The target is the MGS-like domain of the carbamoyl phosphate synthase large chain from Methanosarcina barkeri. The site considered here spans its N-terminal loop, its C-terminal helical region and a neighbouring patch rich in charged residues.

Target sequence: NVLPLTGKVFLSIRNADKTELVDVAKKLQAAGLELMGTEGTVNYLARHGVFMDVVKKVHDGSPNVIDMMRRDEVDLIINTPTSKQSRRDGSRIRRAAVDFKVPYITTMQAAIAAAAAIETMKKGEELTIKSINEYHKEMEN

Starting nanobody (VHH) sequence: QLQLVESGGGLVQAGGSMRLSCAASRNVGRYYVGWHRQAPGKQRELVAKILKDRIIYADSVKGRFTISRDNTKNTVYLQMNSLKVEDTAVYYCAAGKSFFNVAYWGQGTQVTVSS

Predicted complex (target, then binder):
């Protein structure tokens, strides 16, 4: 699955992984991605100046991330569950992500790598566009 | 899956104008959406692309073509003015999650500019 350079990212991050979460979220937002997450994740990031929409946990009802995938409103999922209930939710989310072909990341280590990759690809995209425009301008003069 | 359907193509005299429409099967506000064209014997090339406020045009069409979108109708438009014979091509609507990687193509609409 190809990582998105535009669209919406769902975040649901266990407390043990939140140390690195702020940097990941900031990189994703700087790349132009829109964020959403479960209440605990959203509240943690808000305390660190990162704001996003709240999405219900799967076991809490609708609309949740599975509903949003069905509507083609999620382009990347980062979900690091810890409790028995959140792992059960995670299995349902993973199955839906396979069905709807949405990239699904389950560790903070992979999330850090994905955010760095997106940042790099986005910068490369901008540089390539700029070079194409400069080349064409020189050829026409 | 996302479906893209082009319309508005046809025959037009040089110097004339034509508007192409691309109807998407759902909201495409989160996509890079744009137009590519392929003249006979040539490779498909970018014409124009839009993501939010960012619009990119190929140099050969700047000042003559305008891309726009209507999110309420899930439609992207290409207004083509001051058409030239070299604008003759099949025009394709394209959508993707990055600038260069197209995930969805329309079937194309023929634009023929006669002298």
């Amino acid at each position: 699955n190809v990582l998105p350079l535009t669209g919406k990212v769902f975040l649901s991050i266990r407390n043990a992984d939140k140390t690195e979460l702020v940097d990941v979220a900031k990189k994703l937002q700087a790349a132009g991605l829109e964020l959403m997450g479960t209440e605990g994740t959203v509240n943690y990031l808000a305390r660190h100046g990162v704001f996003m929409d709240v999405v219900k946990k799967v076991h809490d009802g609708s609309p949740n991330v599975i509903d949003m995938m069905r509507r083609d409103e999620v382009d990347l999922i980062i979900n690091t569950p810890t409790s028995k209930q959140s792992r059960r939710d995670g299995s349902r989310i993973r199955r839906a992500a396979v069905d709807f072909k949405v990239p699904y990341i389950t560790t903070m280590q992979a999330a850090i790598a994905a955010a760095a990759a997106i940042e790099t690809m986005k910068k490369g995209e901008e540089l390539t566009i700029k070079s194409i425009n400069e080349y064409h301008k020189e050829m026409e003069n | 899956q996302l479906q893209l359907v082009e319309s508005g193509g046809g025959l037009v005299q040089a110097g004339g104008s034509m508007r192409l429409s691309c109807a998407a099967s759902r909201n495409v506000g989160r996509y890079y959406v744009g137009w590519h064209r392929q003249a006979p014997g040539k490779q498909r090339e970018l014409v124009a692309k839009i993501l939010k406020d960012r619009i990119i045009y190929a140099d050969s069409v700047k000042g003559r073509f305008t891309i726009s979108r209507d999110n309420t109708k899930n439609t992207v438009y290409l207004q083509m003015n001051s058409l030239k014979v070299e604008d003759t091509a099949v025009y394709y609507c394209a959508a993707g999650k990055s600038f260069f990687n197209v995930a969805y193509w329309g079937q194309g609409t023929q634009v023929t500019v006669s002298s």

All structures and outcomes here come from computation, not from experiment. Numbering runs sequentially along each chain rather than by an antibody scheme. Each design is built on the best one so far, the incumbent, and compared with it.

The first design, I55T/I56V, changes adjacent isoleucines in CDR2. Their original contacts are unknown because the starting nanobody cannot be placed reliably on the target. The variant is predicted to bind more tightly and becomes the incumbent. Neither Thr55 nor Val56 touches the target consistently, so the contacts do not explain the gain, and neither mutation can be credited separately.

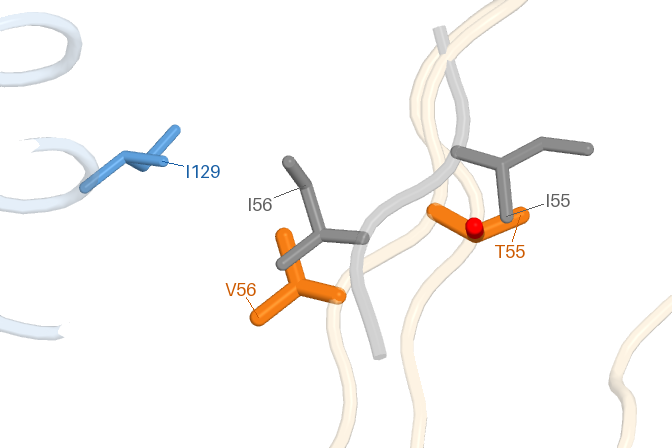
I55T/I56V near target Ile129, with old side chains in gray, new ones in orange and target residues in blue. The close-ups each come from a single predicted structure, whose polar contacts are dashed; only those that persist from model to model count as bonds in the text.

S98N replaces a CDR3 serine that rests against target Leu5. The computed result is a gain in affinity, and the mutation is kept. Asn98 retains that contact, reaches target Val2 and hydrogen-bonds to the backbone of target Leu3. Binder Tyr32, Phe100 and Asn101 also gain contacts with this loop. The longer amide side chain probably reaches a backbone group that serine cannot, helping to seat its neighbours.

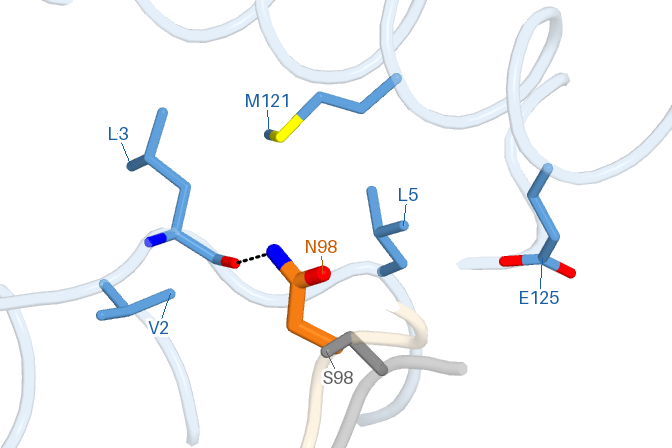
S98N with target Val2, Leu3, Leu5, Met121 and Glu125.

L51K/R54E alters the charges of CDR2, where Leu51 grazes target Glu125 and Arg54 forms a salt bridge with target Glu126. With both in place, the binder appears to match the incumbent in predicted affinity, and neither is retained. Lys51 pairs with target Glu125 but lies near target Lys122, while Glu54 gives up the original bridge and approaches the like-charged Glu125. Favorable and unfavorable changes may roughly cancel.

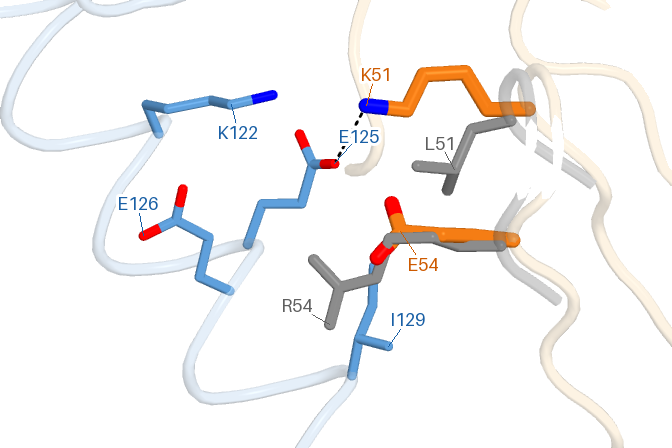
L51K/R54E with target Lys122, Glu125, Glu126 and Ile129.

N98W puts tryptophan in place of the CDR3 asparagine that engages target Val2, Leu3 and Leu5. In the prediction, this mutant looks like a large step backward, and Asn98 stays. The complex no longer has a reliable arrangement. The indole is probably too bulky for this position and unable to reproduce the amide's hydrogen bond.

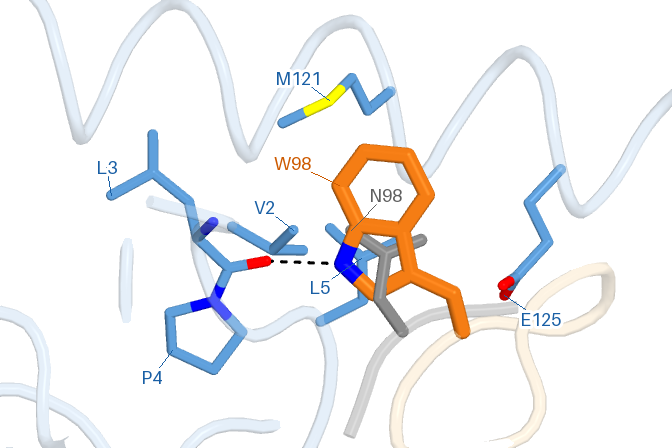
N98W with target Val2, Leu3, Pro4, Leu5, Met121 and Glu125.

N101Y/A103S lies further along CDR3, where Asn101 touches target Val2 and Ala103 has no persistent partner. When the pair is introduced, the computed verdict for binding is a large improvement, and both are carried forward. Tyr101 still contacts target Val2, and Ser103 remains without a partner. An aromatic ring may cover the valine better than an amide does, but the contacts change little and the two effects cannot be separated.

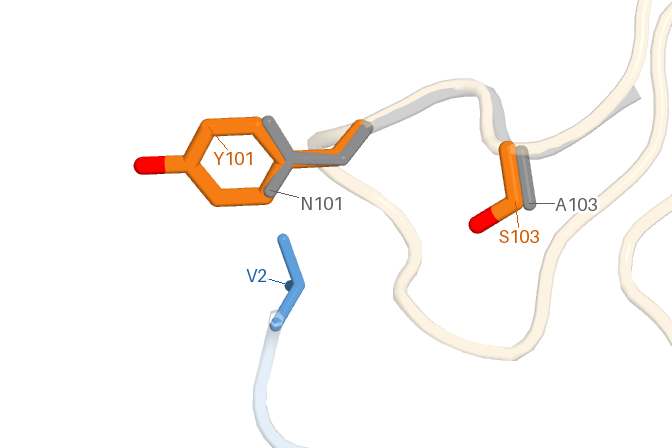
N101Y/A103S with target Val2.

N98S restores the original serine in this new background, replacing the asparagine that contacts target Val2 and Leu5 and bonds to Leu3. Taken alone, it is expected to make binding much weaker than the incumbent's, and it is discarded. Ser98 keeps only the Leu5 contact. Binder Tyr31 also loses its hydrogen bond to target Asp72, and binder Tyr32 leaves Leu5, which suggests that Asn98 helps position the wider interface.

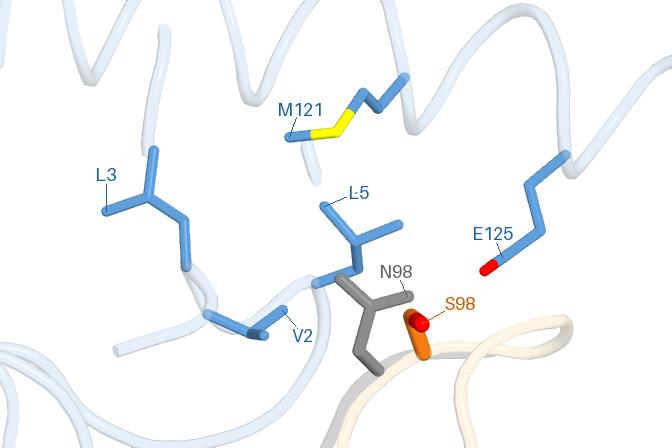
N98S with target Val2, Leu3, Leu5, Met121 and Glu125.

T55I/N98S combines the same reversion with one in CDR2, where Thr55 makes no lasting contact. Modelled against the target, the variant shows a large loss in affinity, so the incumbent stands. Ile55 only brushes target Asn133, and Ser98 again lacks the links to target Val2 and Leu3. N98S alone could account for the loss, and restoring Ile55 does not rescue it.

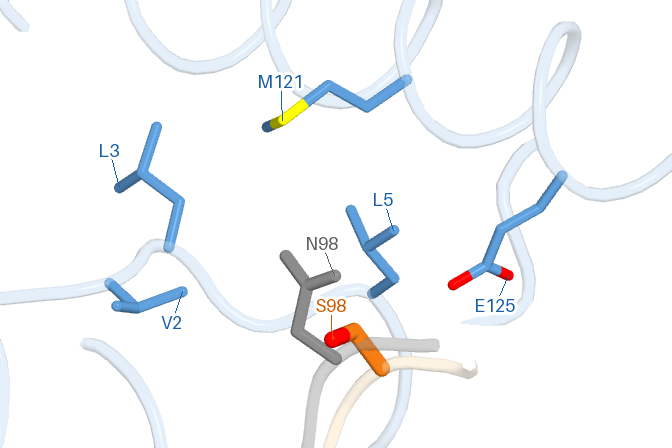
The N98S mutation of this pair, with target Val2, Leu3, Leu5, Met121 and Glu125.

F99K replaces a CDR3 phenylalanine lying against target Glu125, Thr128 and Ile129. With lysine in place, the binder is predicted to fall far short of the incumbent, and Phe99 is retained. No dependable binding geometry emerges. Although a glutamate is nearby, this helical surface seems to need a broad nonpolar ring more than a complementary charge.

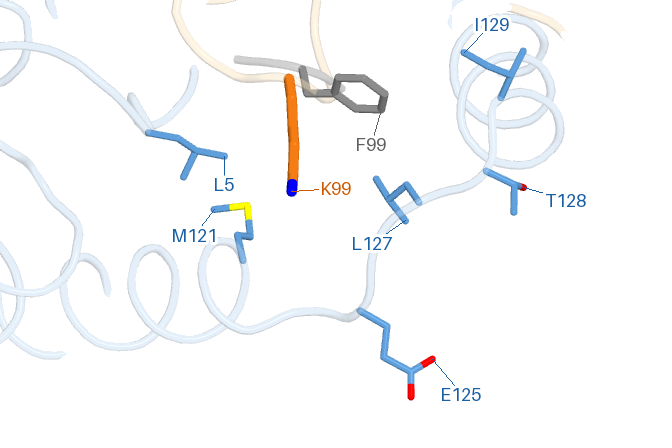
F99K with target Leu5, Met121, Glu125, Leu127, Thr128 and Ile129.

G29D adds an acidic side chain at a CDR1 glycine that has no regular contact with the target. The mutant looks like a slight improvement in modelled binding and becomes the incumbent. Asp29 does not engage the target either, although binder Arg30 now touches target Gly7. The effect may be indirect, perhaps through reduced loop flexibility.

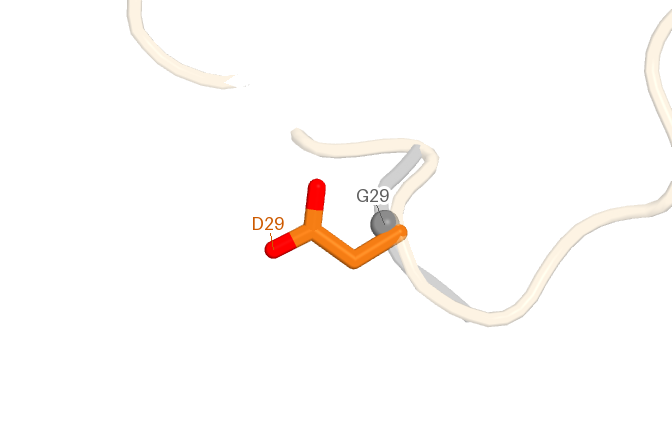
G29D, with no target residue close enough to be drawn.

R30W changes the next CDR1 residue, which makes a backbone hydrogen bond to target Thr6 and lies against target Gly7 and the like-charged Lys8. If tryptophan is introduced, the predicted verdict is essentially no change, so Arg30 stays. Trp30 preserves these contacts without the charge repulsion and adds packing against target Glu34, while binder Tyr32 and Lys62 lose contacts elsewhere. The position may be tolerant because its hydrogen bond does not depend on the side chain.

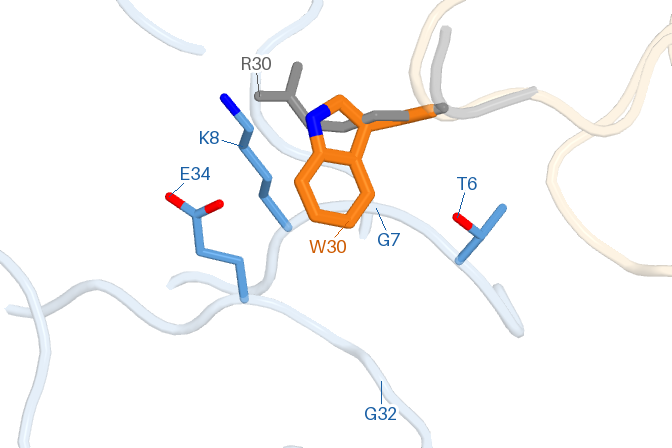
R30W with target Thr6, Gly7, Lys8, Gly32 and Glu34.

F100S replaces the CDR3 ring that sits between target Leu5 and the helical residues Met121, Gly124 and Glu125. On its own, the mutation is predicted to leave the binder far less tightly bound than the incumbent, and it is rejected. Ser100 makes no sustained contact, and binder Arg30 and Leu51 lose packing around the target's N-terminal loop. A small polar side chain probably cannot fill the space between loop and helix.

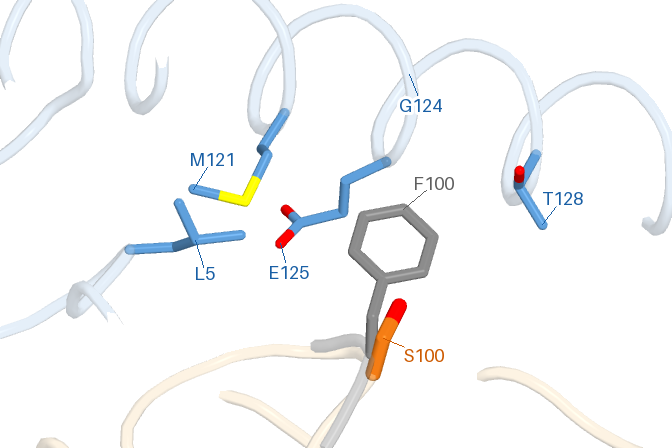
F100S with target Leu5, Met121, Gly124, Glu125 and Thr128.

V56I returns a CDR2 position to its starting residue, at a stage when Val56 touches target Ile129. The variant gives a slight gain in computed affinity and is adopted. Ile56 reaches target Ile132 as well as Ile129, so its extra carbon plausibly extends the hydrophobic contact. Valine is therefore unnecessary in this background, whatever its part in the first design.

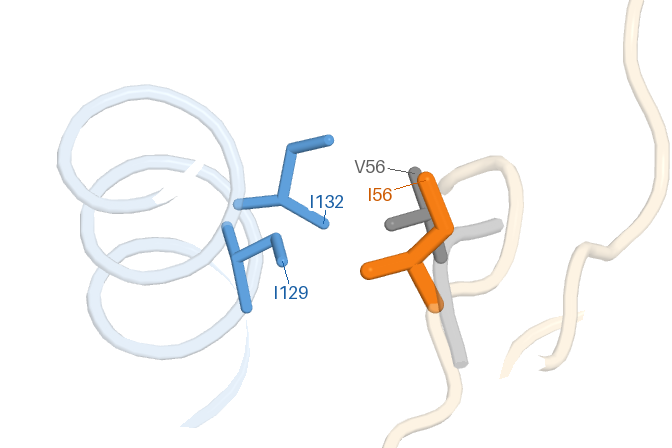
V56I with target Ile129 and Ile132.

K97F changes a CDR3 lysine that contacts target Pro4 and Thr6, forms a salt bridge with target Asp75, and pairs backbone to backbone with target Leu5 and Thr6. With K97F in place, the binder is predicted to underperform the incumbent by a wide margin, and Lys97 remains. Phe97 keeps the backbone pairing but loses the salt bridge and the packing against Thr6. Binder Arg30 gains bridges to target Asp72 and Asp75, apparently without compensating, which suggests that the charge is best supplied from position 97.

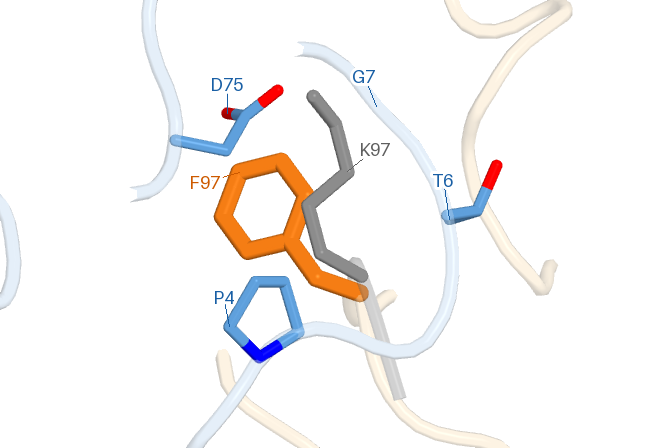
K97F with target Pro4, Thr6, Gly7 and Asp75.

R26N replaces a CDR1 arginine that leans on target Asp72. The mutant looks about even with the incumbent in predicted binding and is not adopted. Asn26 keeps the contact and adds a hydrogen bond to Asp72, but binder Arg30 loses interactions with target Thr6, Gly7 and Glu34. The gains and losses may offset each other.

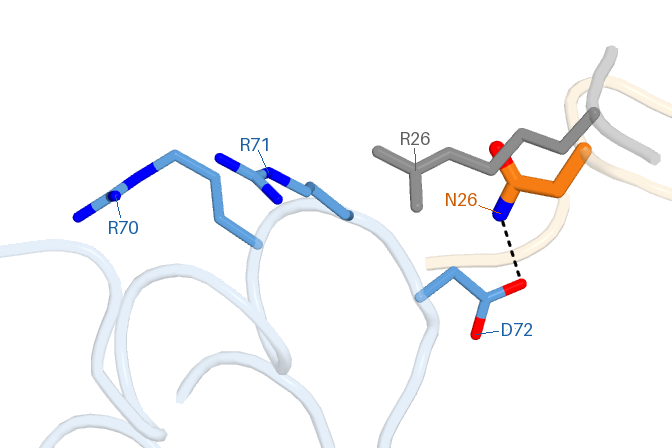
R26N with target Arg70, Arg71 and Asp72.

The best design overall is G29D/I55T/S98N/N101Y/A103S, with position 56 back at isoleucine. It has a confidently modelled interface and is predicted to bind far better than the starting nanobody.

Final sequence: QLQLVESGGGLVQAGGSMRLSCAASRNVDRYYVGWHRQAPGKQRELVAKILKDRTIYADSVKGRFTISRDNTKNTVYLQMNSLKVEDTAVYYCAAGKNFFYVSYWGQGTQVTVSS

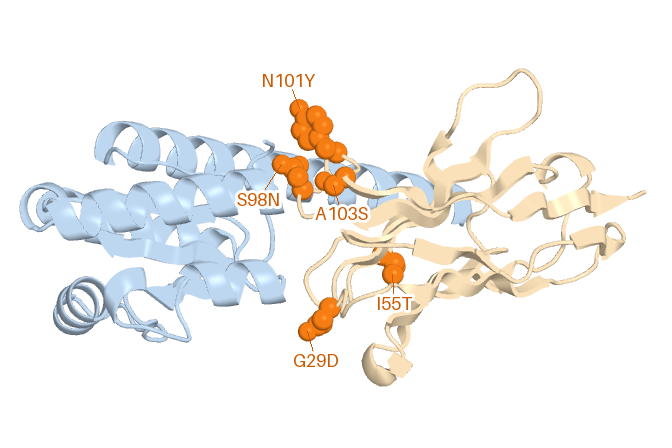
The whole final complex, with the target in pale blue, the binder in pale orange and side chains that differ from the start as orange spheres.

For this target, the predictions favor a binder whose CDR3 follows the N-terminal loop and covers the adjacent helix. They favor lysine at position 97 to pair with target Asp75, asparagine at 98 to bond to the backbone of target Leu3, and phenylalanines at 99 and 100 for the surface around target Leu5, Met121 and Ile129. Binder Tyr101, beside target Val2, is supported only in combination with Ser103. Smaller predicted benefits come from binder Ile56, against target Ile129 and Ile132, and from binder Asp29, outside the contact surface.

The mutations tried at binder positions 26 and 30, and at 51 and 54 together, leave predicted affinity about the same, so a new contact is not in itself an improvement. The changes to avoid, according to the predictions, are exchanging the charge at 97 for an aromatic ring, shrinking 98 to serine or enlarging it to tryptophan, and replacing the ring at 99 with a charged side chain or the ring at 100 with a small polar one.